An arginine on a strand of primosomal replication protein N, from Betaproteobacteria, stood out at the site studied here, flanked by tyrosine and aspartate side chains of an antibody Fv. All structures and outcomes described below came from computation, and none was measured.

Target sequence: MTPDADAAAERTSGTGGSNRVRLAGRLIERDALRQTPAGIDVIAFRVLHESQAMEAGGQREVRAEVDAVAFEGQARLLAGCGLDTALAVEGFLCARSRRSKRLVLHVTKLEFSEGD

Starting Fv: VH: EVQLLESGGGLVQPGGSLRLSCAASGFTVDEYKMSWVRQAPGKGLEWVSSIYGFDDAIYYADSVKGRFTISRDNSKNTLYLQMNSLRAEDTAVYYCARLLFISDRDPGDQPVWGQGTTVTVSS VL: QAVLTQPASLSASPGASASLTCTLRSGINVGGYKIYWYQQKPGSPPQYLLRYLTDLVKQQGSGVPSRFSGSKDASANAGILLISGLQSEDEADYYCMIDYGDDTVFGGGTKLTVL

The two are predicted to dock like this:
Amino acid sequence: MTPDADAAAERTSGTGGSNRVRLAGRLIERDALRQTPAGIDVIAFRVLHESQAMEAGGQREVRAEVDAVAFEGQARLLAGCGLDTALAVEGFLCARSRRSKRLVLHVTKLEFSEGD
Amino acid sequence: EVQLLESGGGLVQPGGSLRLSCAASGFTVDEYKMSWVRQAPGKGLEWVSSIYGFDDAIYYADSVKGRFTISRDNSKNTLYLQMNSLRAEDTAVYYCARLLFISDRDPGDQPVWGQGTTVTVSS
Amino acid sequence: QAVLTQPASLSASPGASASLTCTLRSGINVGGYKIYWYQQKPGSPPQYLLRYLTDLVKQQGSGVPSRFSGSKDASANAGILLISGLQSEDEADYYCMIDYGDDTVFGGGTKLTVL
């Protein structure tokens, strides 16, 4: 996967309103693989992102823990990998449930980094 | 304050039915994994059934499959357990529990148990 | 084989430490599972103590004293609940729990006696 091809594709796709998040980090938490009512494999997990960024003229540490969910083949891949595995996820933010204001990242693209 | 209050327990003959209710307050039941867990007299905890908030997936312990039905009424913020074809071995205290799935970033997202409701199956 | 195995009982003196184990069945690696711990006193519902996945990913229950802590013993394939500075009120039943596949699974429980 080339680094900027996904970002460029996202901007040109015009999905009826932008809702795209790409995040690189480590798999720090993972629930058991299970199935939706429709029989589709699903897994919930958490990604820890750590980096440095410039904001308002100053360098700051960036630390984000993001709740995520993956389906089908991606869910099965996550079920088989170890904690602390380096990965990159891309997807869209959605409410955790119909009445929740909490967000979960629904993963549509998943990449594992070399050196996990 | 997060609270769970079970009701609907009682004495019933084998083969009978009961419906347990669990009224939740301080959180929305469709946001969490909600579960029924039972404890027979002098015995340990036994998971019975769960319903997930994310996708409404439902799971049952093998010992109750086909006889028990978990459900949730989001408008009443209430969890139910319909228990049919009751047997003596179903005698237990039944607890409603909010068991966390992945959501453990906030201190308020910890597991919570109700006080329990007693079901006695005896002729 | 049971998915989670706990010793039926354990005794320890006031002021000492107790190490309660929760051993996963052969073929299930403890490293990949969040271990939840609950305390239950007679006549009362279980109460959440803590959960442990790694030193980075863990949670102390609200109001649970810091003398309760979780860990894992990878060589024993077990989750560990450590209670230091034992007090008489720590006498209770202790249960471990994991999510395993589609199921939520409890251990058989350990009765801790403080003598």

Numbering ran sequentially along each chain. Antibody residues are marked heavy or light, and all others belong to the target. Each trial made a substitution in the template, the best design up to that point.

Trial 1 made light p.Val57Glu in CDR-L2, where the valine had rested against the target's Ile28 and Glu29. The variant ranked worse than the template. The glutamate still reached Ile28, but it lay close to Glu29 and Glu65, and repulsion among these acids probably explained the loss.

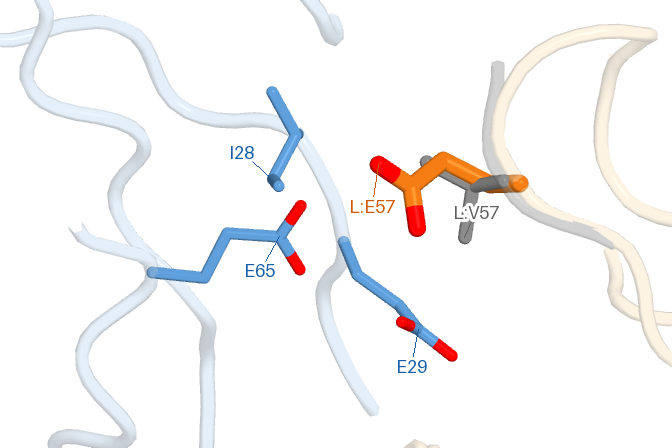
Light p.Val57Glu with target Ile28, Glu29 and Glu65, showing the old side chain in gray, the new one in orange and target residues in blue. Here and below, any dashes link polar atoms that lie close in one sampled model; the text follows the consensus of the predictions, so the two can differ.

Trial 2 tested heavy p.Tyr59Gln in CDR-H2. The tyrosine had lain against Arg34, hydrogen bonding to it and to the backbone of Gln35. This design was predicted to bind far worse. Glutamine only grazed Arg34, and heavy Ala57 lost contact with Pro37. A flexible amide apparently could not replace a ring that both covered the arginine and held a hydroxyl in position.

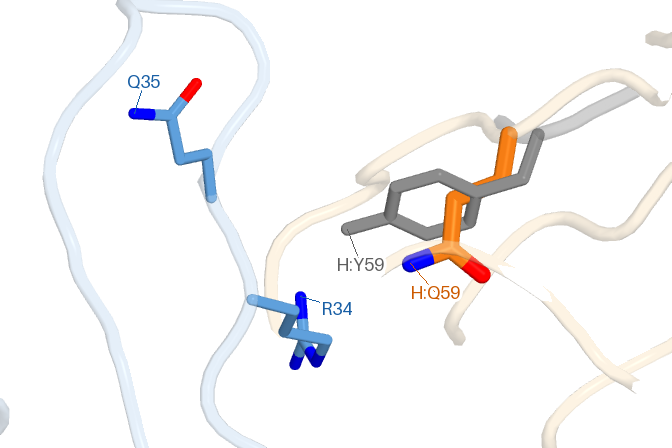
Heavy p.Tyr59Gln beside target Arg34 and Gln35.

In trial 3, light p.Lys34Tyr replaced a CDR-L1 lysine that had formed salt bridges with Glu29 and Asp31. The result was a poorer predicted binder. Tyrosine touched Glu29 and hydrogen bonded to it, but the salt bridges were gone, suggesting that this acidic patch preferred a positive charge to a neutral donor.

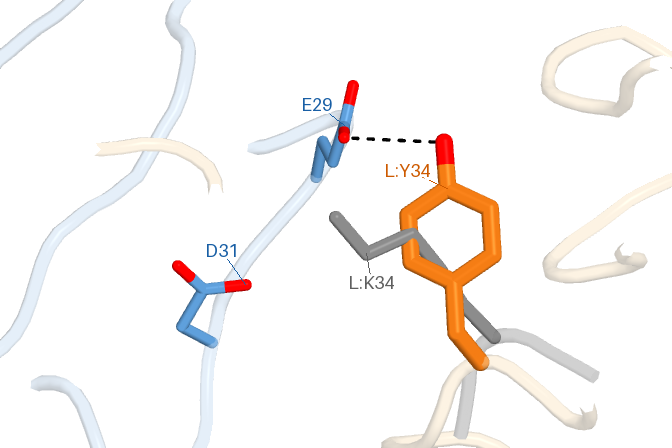
Light p.Lys34Tyr with target Glu29 and Asp31.

Trial 4 moved to CDR-H3 with heavy p.Arg105Lys, where the arginine had sat near the like-charged Arg46. The ranking stayed about the same, and the template was retained. Lysine remained near Arg46 and made backbone hydrogen bonds with Arg96 and Arg102, which brought no evident benefit.

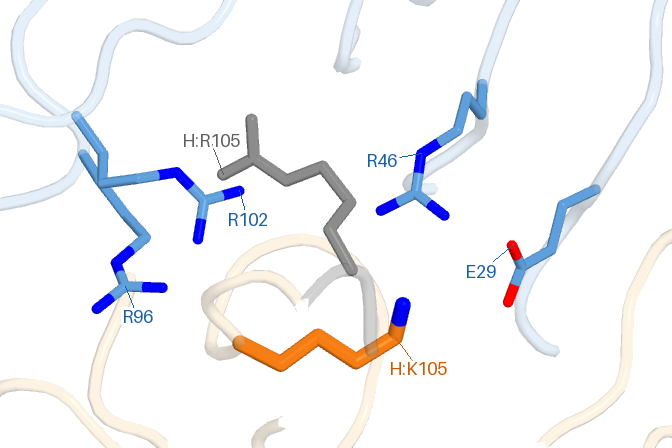
Heavy p.Arg105Lys with target Glu29, Arg46, Arg96 and Arg102, the old binder overlaid on the new pose.

Next door, trial 5 introduced heavy p.Asp104Trp, removing an aspartate that had been close to the acidic Glu29. It ranked lower. Tryptophan leaned on Arg96 and made a backbone hydrogen bond with it. Trading an apparent repulsion for packing looked favorable, so the contacts did not explain this result.

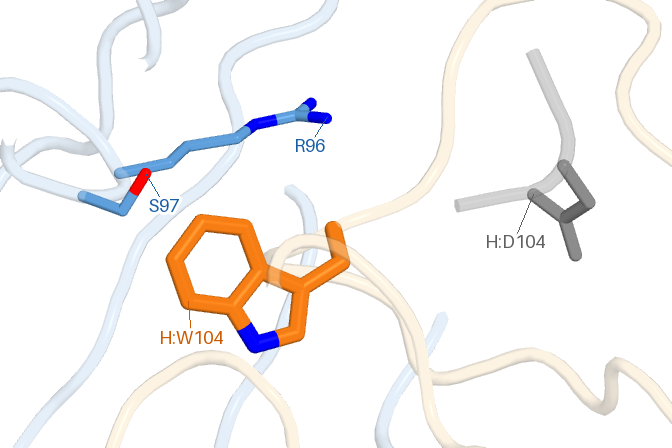
Heavy p.Asp104Trp with target Arg96 and Ser97, the old binder overlaid on the new pose.

Trial 6 made heavy p.Ser103Leu at a CDR-H3 serine that had only brushed Arg46 and Arg96. The variant was predicted to bind better and became the template. Leucine settled against Ala44, Asp67, Val69 and Val104 on the target's strands and made a backbone hydrogen bond with Arg96, while contacts shifted around heavy Glu31 and heavy Phe54. The gain likely came from covering a largely hydrophobic patch that serine was too short and polar to use.

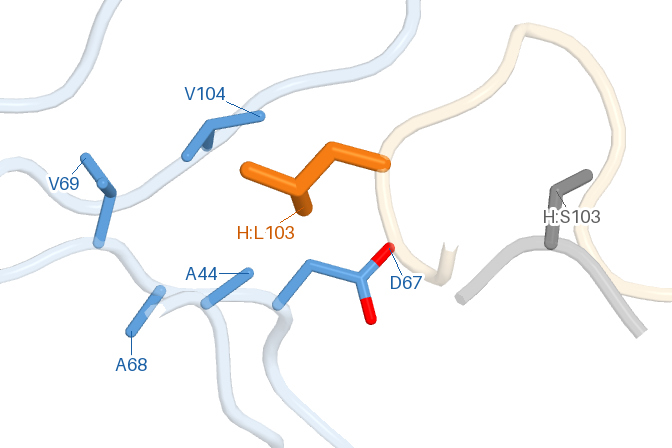
Heavy p.Ser103Leu with target Ala44, Asp67, Val69 and Val104, the old binder overlaid on the new pose.

In trial 7, heavy p.Phe101Tyr added a hydroxyl to a CDR-H3 ring that had contacted Asp31, Arg34 and Ala44. This design ranked higher, and the substitution was carried forward. The ring stayed on Asp31 and Ala44, and the tyrosine now hydrogen bonded to Arg34. A more polar side chain may have suited these charged surroundings, although the comparison did not show that the new bond itself was responsible.

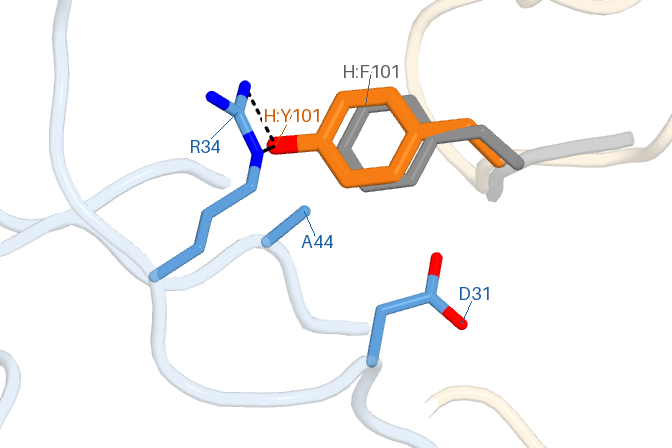
Heavy p.Phe101Tyr among target Asp31, Arg34 and Ala44.

Trial 8 tested heavy p.Ala57Arg in CDR-H2, where the alanine had sat against Pro37 in a target loop. It ranked far worse. The complex could not be modelled reliably, leaving no new contacts to interpret. Plausibly, arginine was too large for the space, and its charge may have been unwelcome near Arg34.

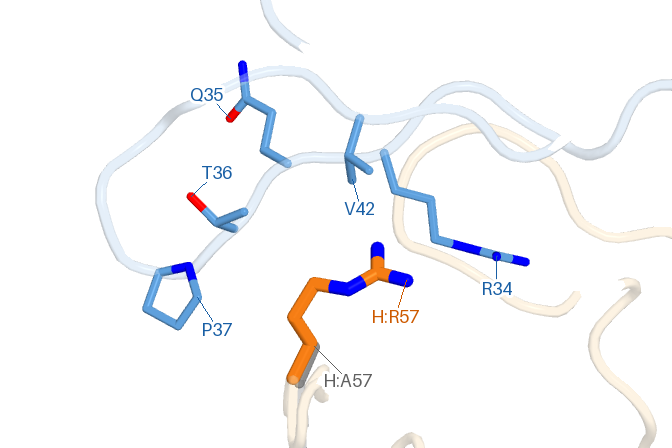
Heavy p.Ala57Arg with target Arg34, Gln35, Thr36, Pro37 and Val42.

In the same antibody loop, trial 9 applied heavy p.Asp55Tyr to an aspartate that had formed a salt bridge with Arg34. The variant was a far poorer predicted binder. Tyrosine lay against Arg34, Val42 and Ala44 and hydrogen bonded to Asp31, but heavy Tyr59 lost its hydrogen bond to Arg34 and heavy Ala57 left Pro37. The added packing seemingly could not repay the loss of the charge pair and the disturbance to its neighbors.

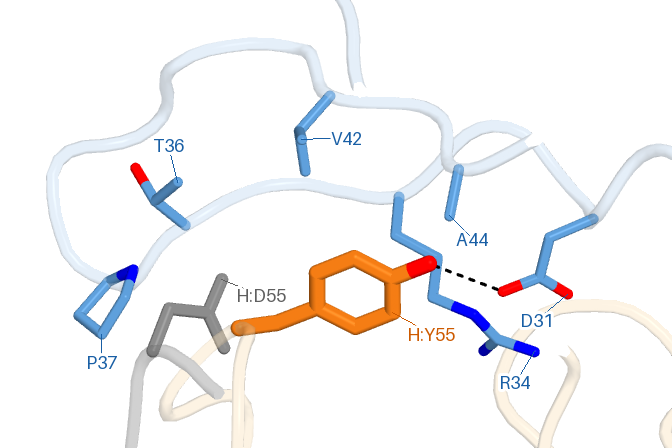
Heavy p.Asp55Tyr with target Asp31, Arg34, Pro37, Val42 and Ala44.

Trial 10 made heavy p.Arg105Phe. In this template, the arginine had only glancing contact with Arg96 and Arg102. The two designs ranked about equally, so the template stood. Phenylalanine found Ser100, but neither that contact nor the removal of the charge appeared to matter much.

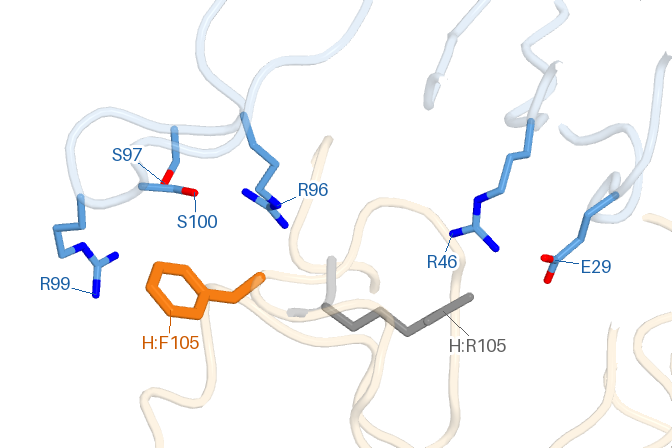
Heavy p.Arg105Phe with target Glu29, Arg46, Arg96 and Ser100.

Trial 11 introduced heavy p.Ile102Lys in CDR-H3. The isoleucine had nestled among Glu29, Arg30, Asp31, Ala44, Phe45 and Asp67, with a backbone hydrogen bond to Asp31. The design was predicted to bind far worse, and no trustworthy binding arrangement emerged. Despite the nearby acids, the site probably needed a branched hydrophobic shape, since burying a charge is costly unless a partner is precisely placed.

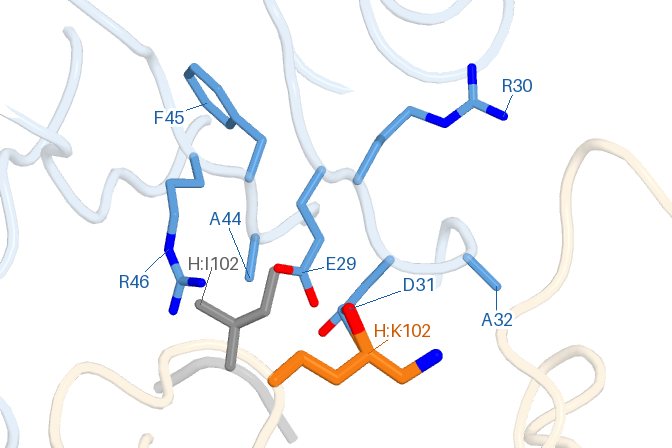
Heavy p.Ile102Lys with target Glu29, Arg30, Asp31, Ala44 and Phe45.

In trial 12, heavy p.Leu103Trp enlarged the side chain that had covered Ala44, Val69 and Val104. It ranked lower than the template. Tryptophan kept those contacts, extended to Asp67, Ala68 and Arg96, and hydrogen bonded to the backbone of Phe45 and Ala68. However, heavy Tyr101 came away from Asp31 and heavy Glu31 changed partners, so the extra bulk may have unsettled the surrounding fit.

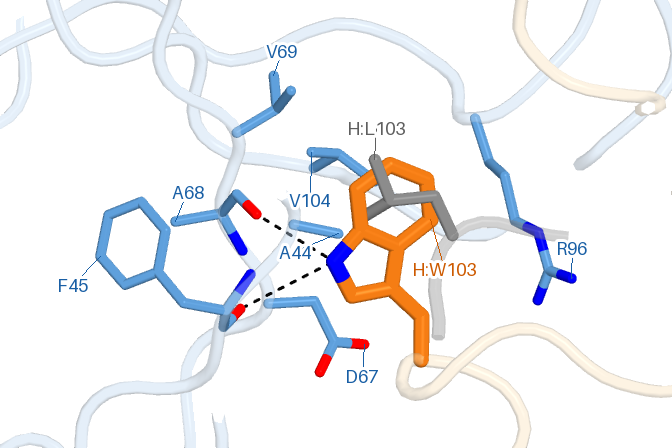
Heavy p.Leu103Trp with target Ala44, Phe45, Ala68, Val69 and Val104, the old binder overlaid on the new pose.

Trial 13 reversed a charge in CDR-H3 with heavy p.Asp106Arg, at an aspartate that had made no consistent contact with the target. The variant ranked better and became the template. The new arginine lay near the like-charged Arg102, which could hardly explain the gain. Elsewhere, heavy Asp104 formed a salt bridge with Arg96, heavy Arg105 made a backbone hydrogen bond with Arg102, and heavy Ile102 reached Arg46, while heavy Glu31 and heavy Pro107 lost contacts. The benefit was possibly indirect, arising from a repositioned loop.

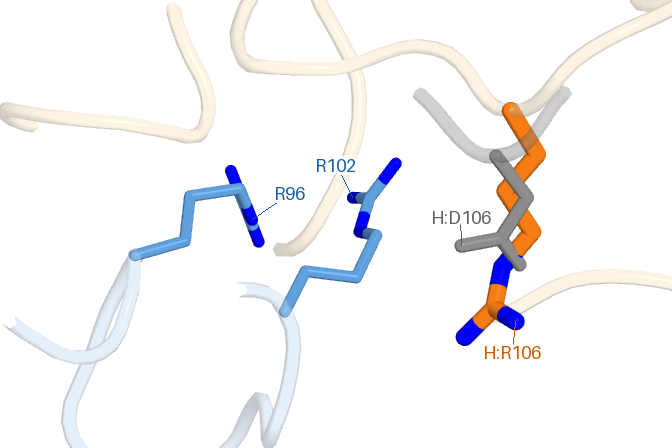
Heavy p.Asp106Arg with target Arg96 and Arg102.

Trial 14 tested heavy p.Tyr101Ser, removing the side chain that had touched Asp31 and Ala44 and hydrogen bonded to Arg34. Predicted binding was about unchanged, and tyrosine was kept. Serine scarcely reached Asp31, so neither the ring nor its hydrogen bond seemed essential in this template. Light Asp99 no longer lay close to Asp31, and relief of that repulsion may have offset the losses.

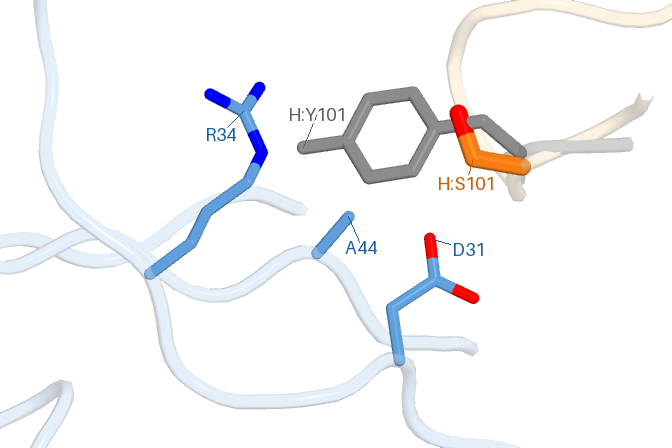
Heavy p.Tyr101Ser with target Asp31, Arg34 and Ala44.

Trial 15 made heavy p.Arg105Ser. By then the arginine, lying near Arg46, had a salt bridge with Glu29 and a backbone hydrogen bond with Arg102. The variant ranked about level with the template and was not adopted. Serine preserved only the backbone bond. Together with the lysine and phenylalanine variants, this suggested that the side chain contributed little.

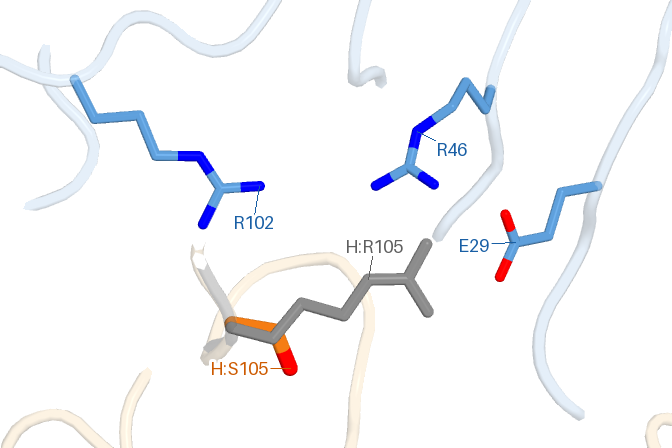
Heavy p.Arg105Ser with target Glu29, Arg46 and Arg102.

The best design overall was the template from trial 13, carrying heavy p.Phe101Tyr/p.Ser103Leu/p.Asp106Arg. It ranked far better than the starting Fv, and its interface was predicted with confidence.

Final Fv: VH: EVQLLESGGGLVQPGGSLRLSCAASGFTVDEYKMSWVRQAPGKGLEWVSSIYGFDDAIYYADSVKGRFTISRDNSKNTLYLQMNSLRAEDTAVYYCARLLYILDRRPGDQPVWGQGTTVTVSS VL: QAVLTQPASLSASPGASASLTCTLRSGINVGGYKIYWYQQKPGSPPQYLLRYLTDLVKQQGSGVPSRFSGSKDASANAGILLISGLQSEDEADYYCMIDYGDDTVFGGGTKLTVL

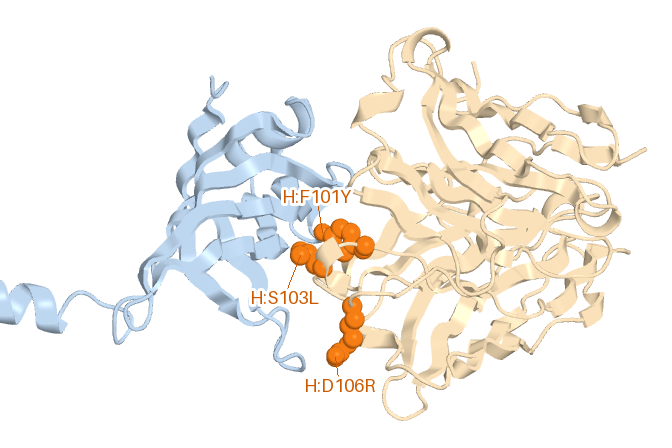
The whole final complex, with the target in pale blue, the binder in pale orange and side chains that differ from the start as orange spheres.

Against this target, the predictions favored an aliphatic center in CDR-H3, with heavy Ile102 lodged by Asp31, Ala44 and Phe45, and heavy Leu103 covering Ala44, Val69 and Val104. Around it they favored an acid at heavy 55 and a tyrosine at heavy 59 to hold Arg34, and a small residue at heavy 57 against Pro37. The acidic patch was best met by a positive charge at light 34 and an uncharged valine at light 57. Arginine was preferred to aspartate at heavy 106. Tyrosine outranked phenylalanine at heavy 101, although serine did about as well as tyrosine, and heavy 105 tolerated every replacement tried.

The predictions disfavored a lysine at heavy 102, an acid at light 57 beside Glu29, tryptophan at heavy 103 or 104, and a bulky arginine at heavy 57. They also argued against trading the salt bridges of heavy Asp55 or light Lys34 for aromatic packing.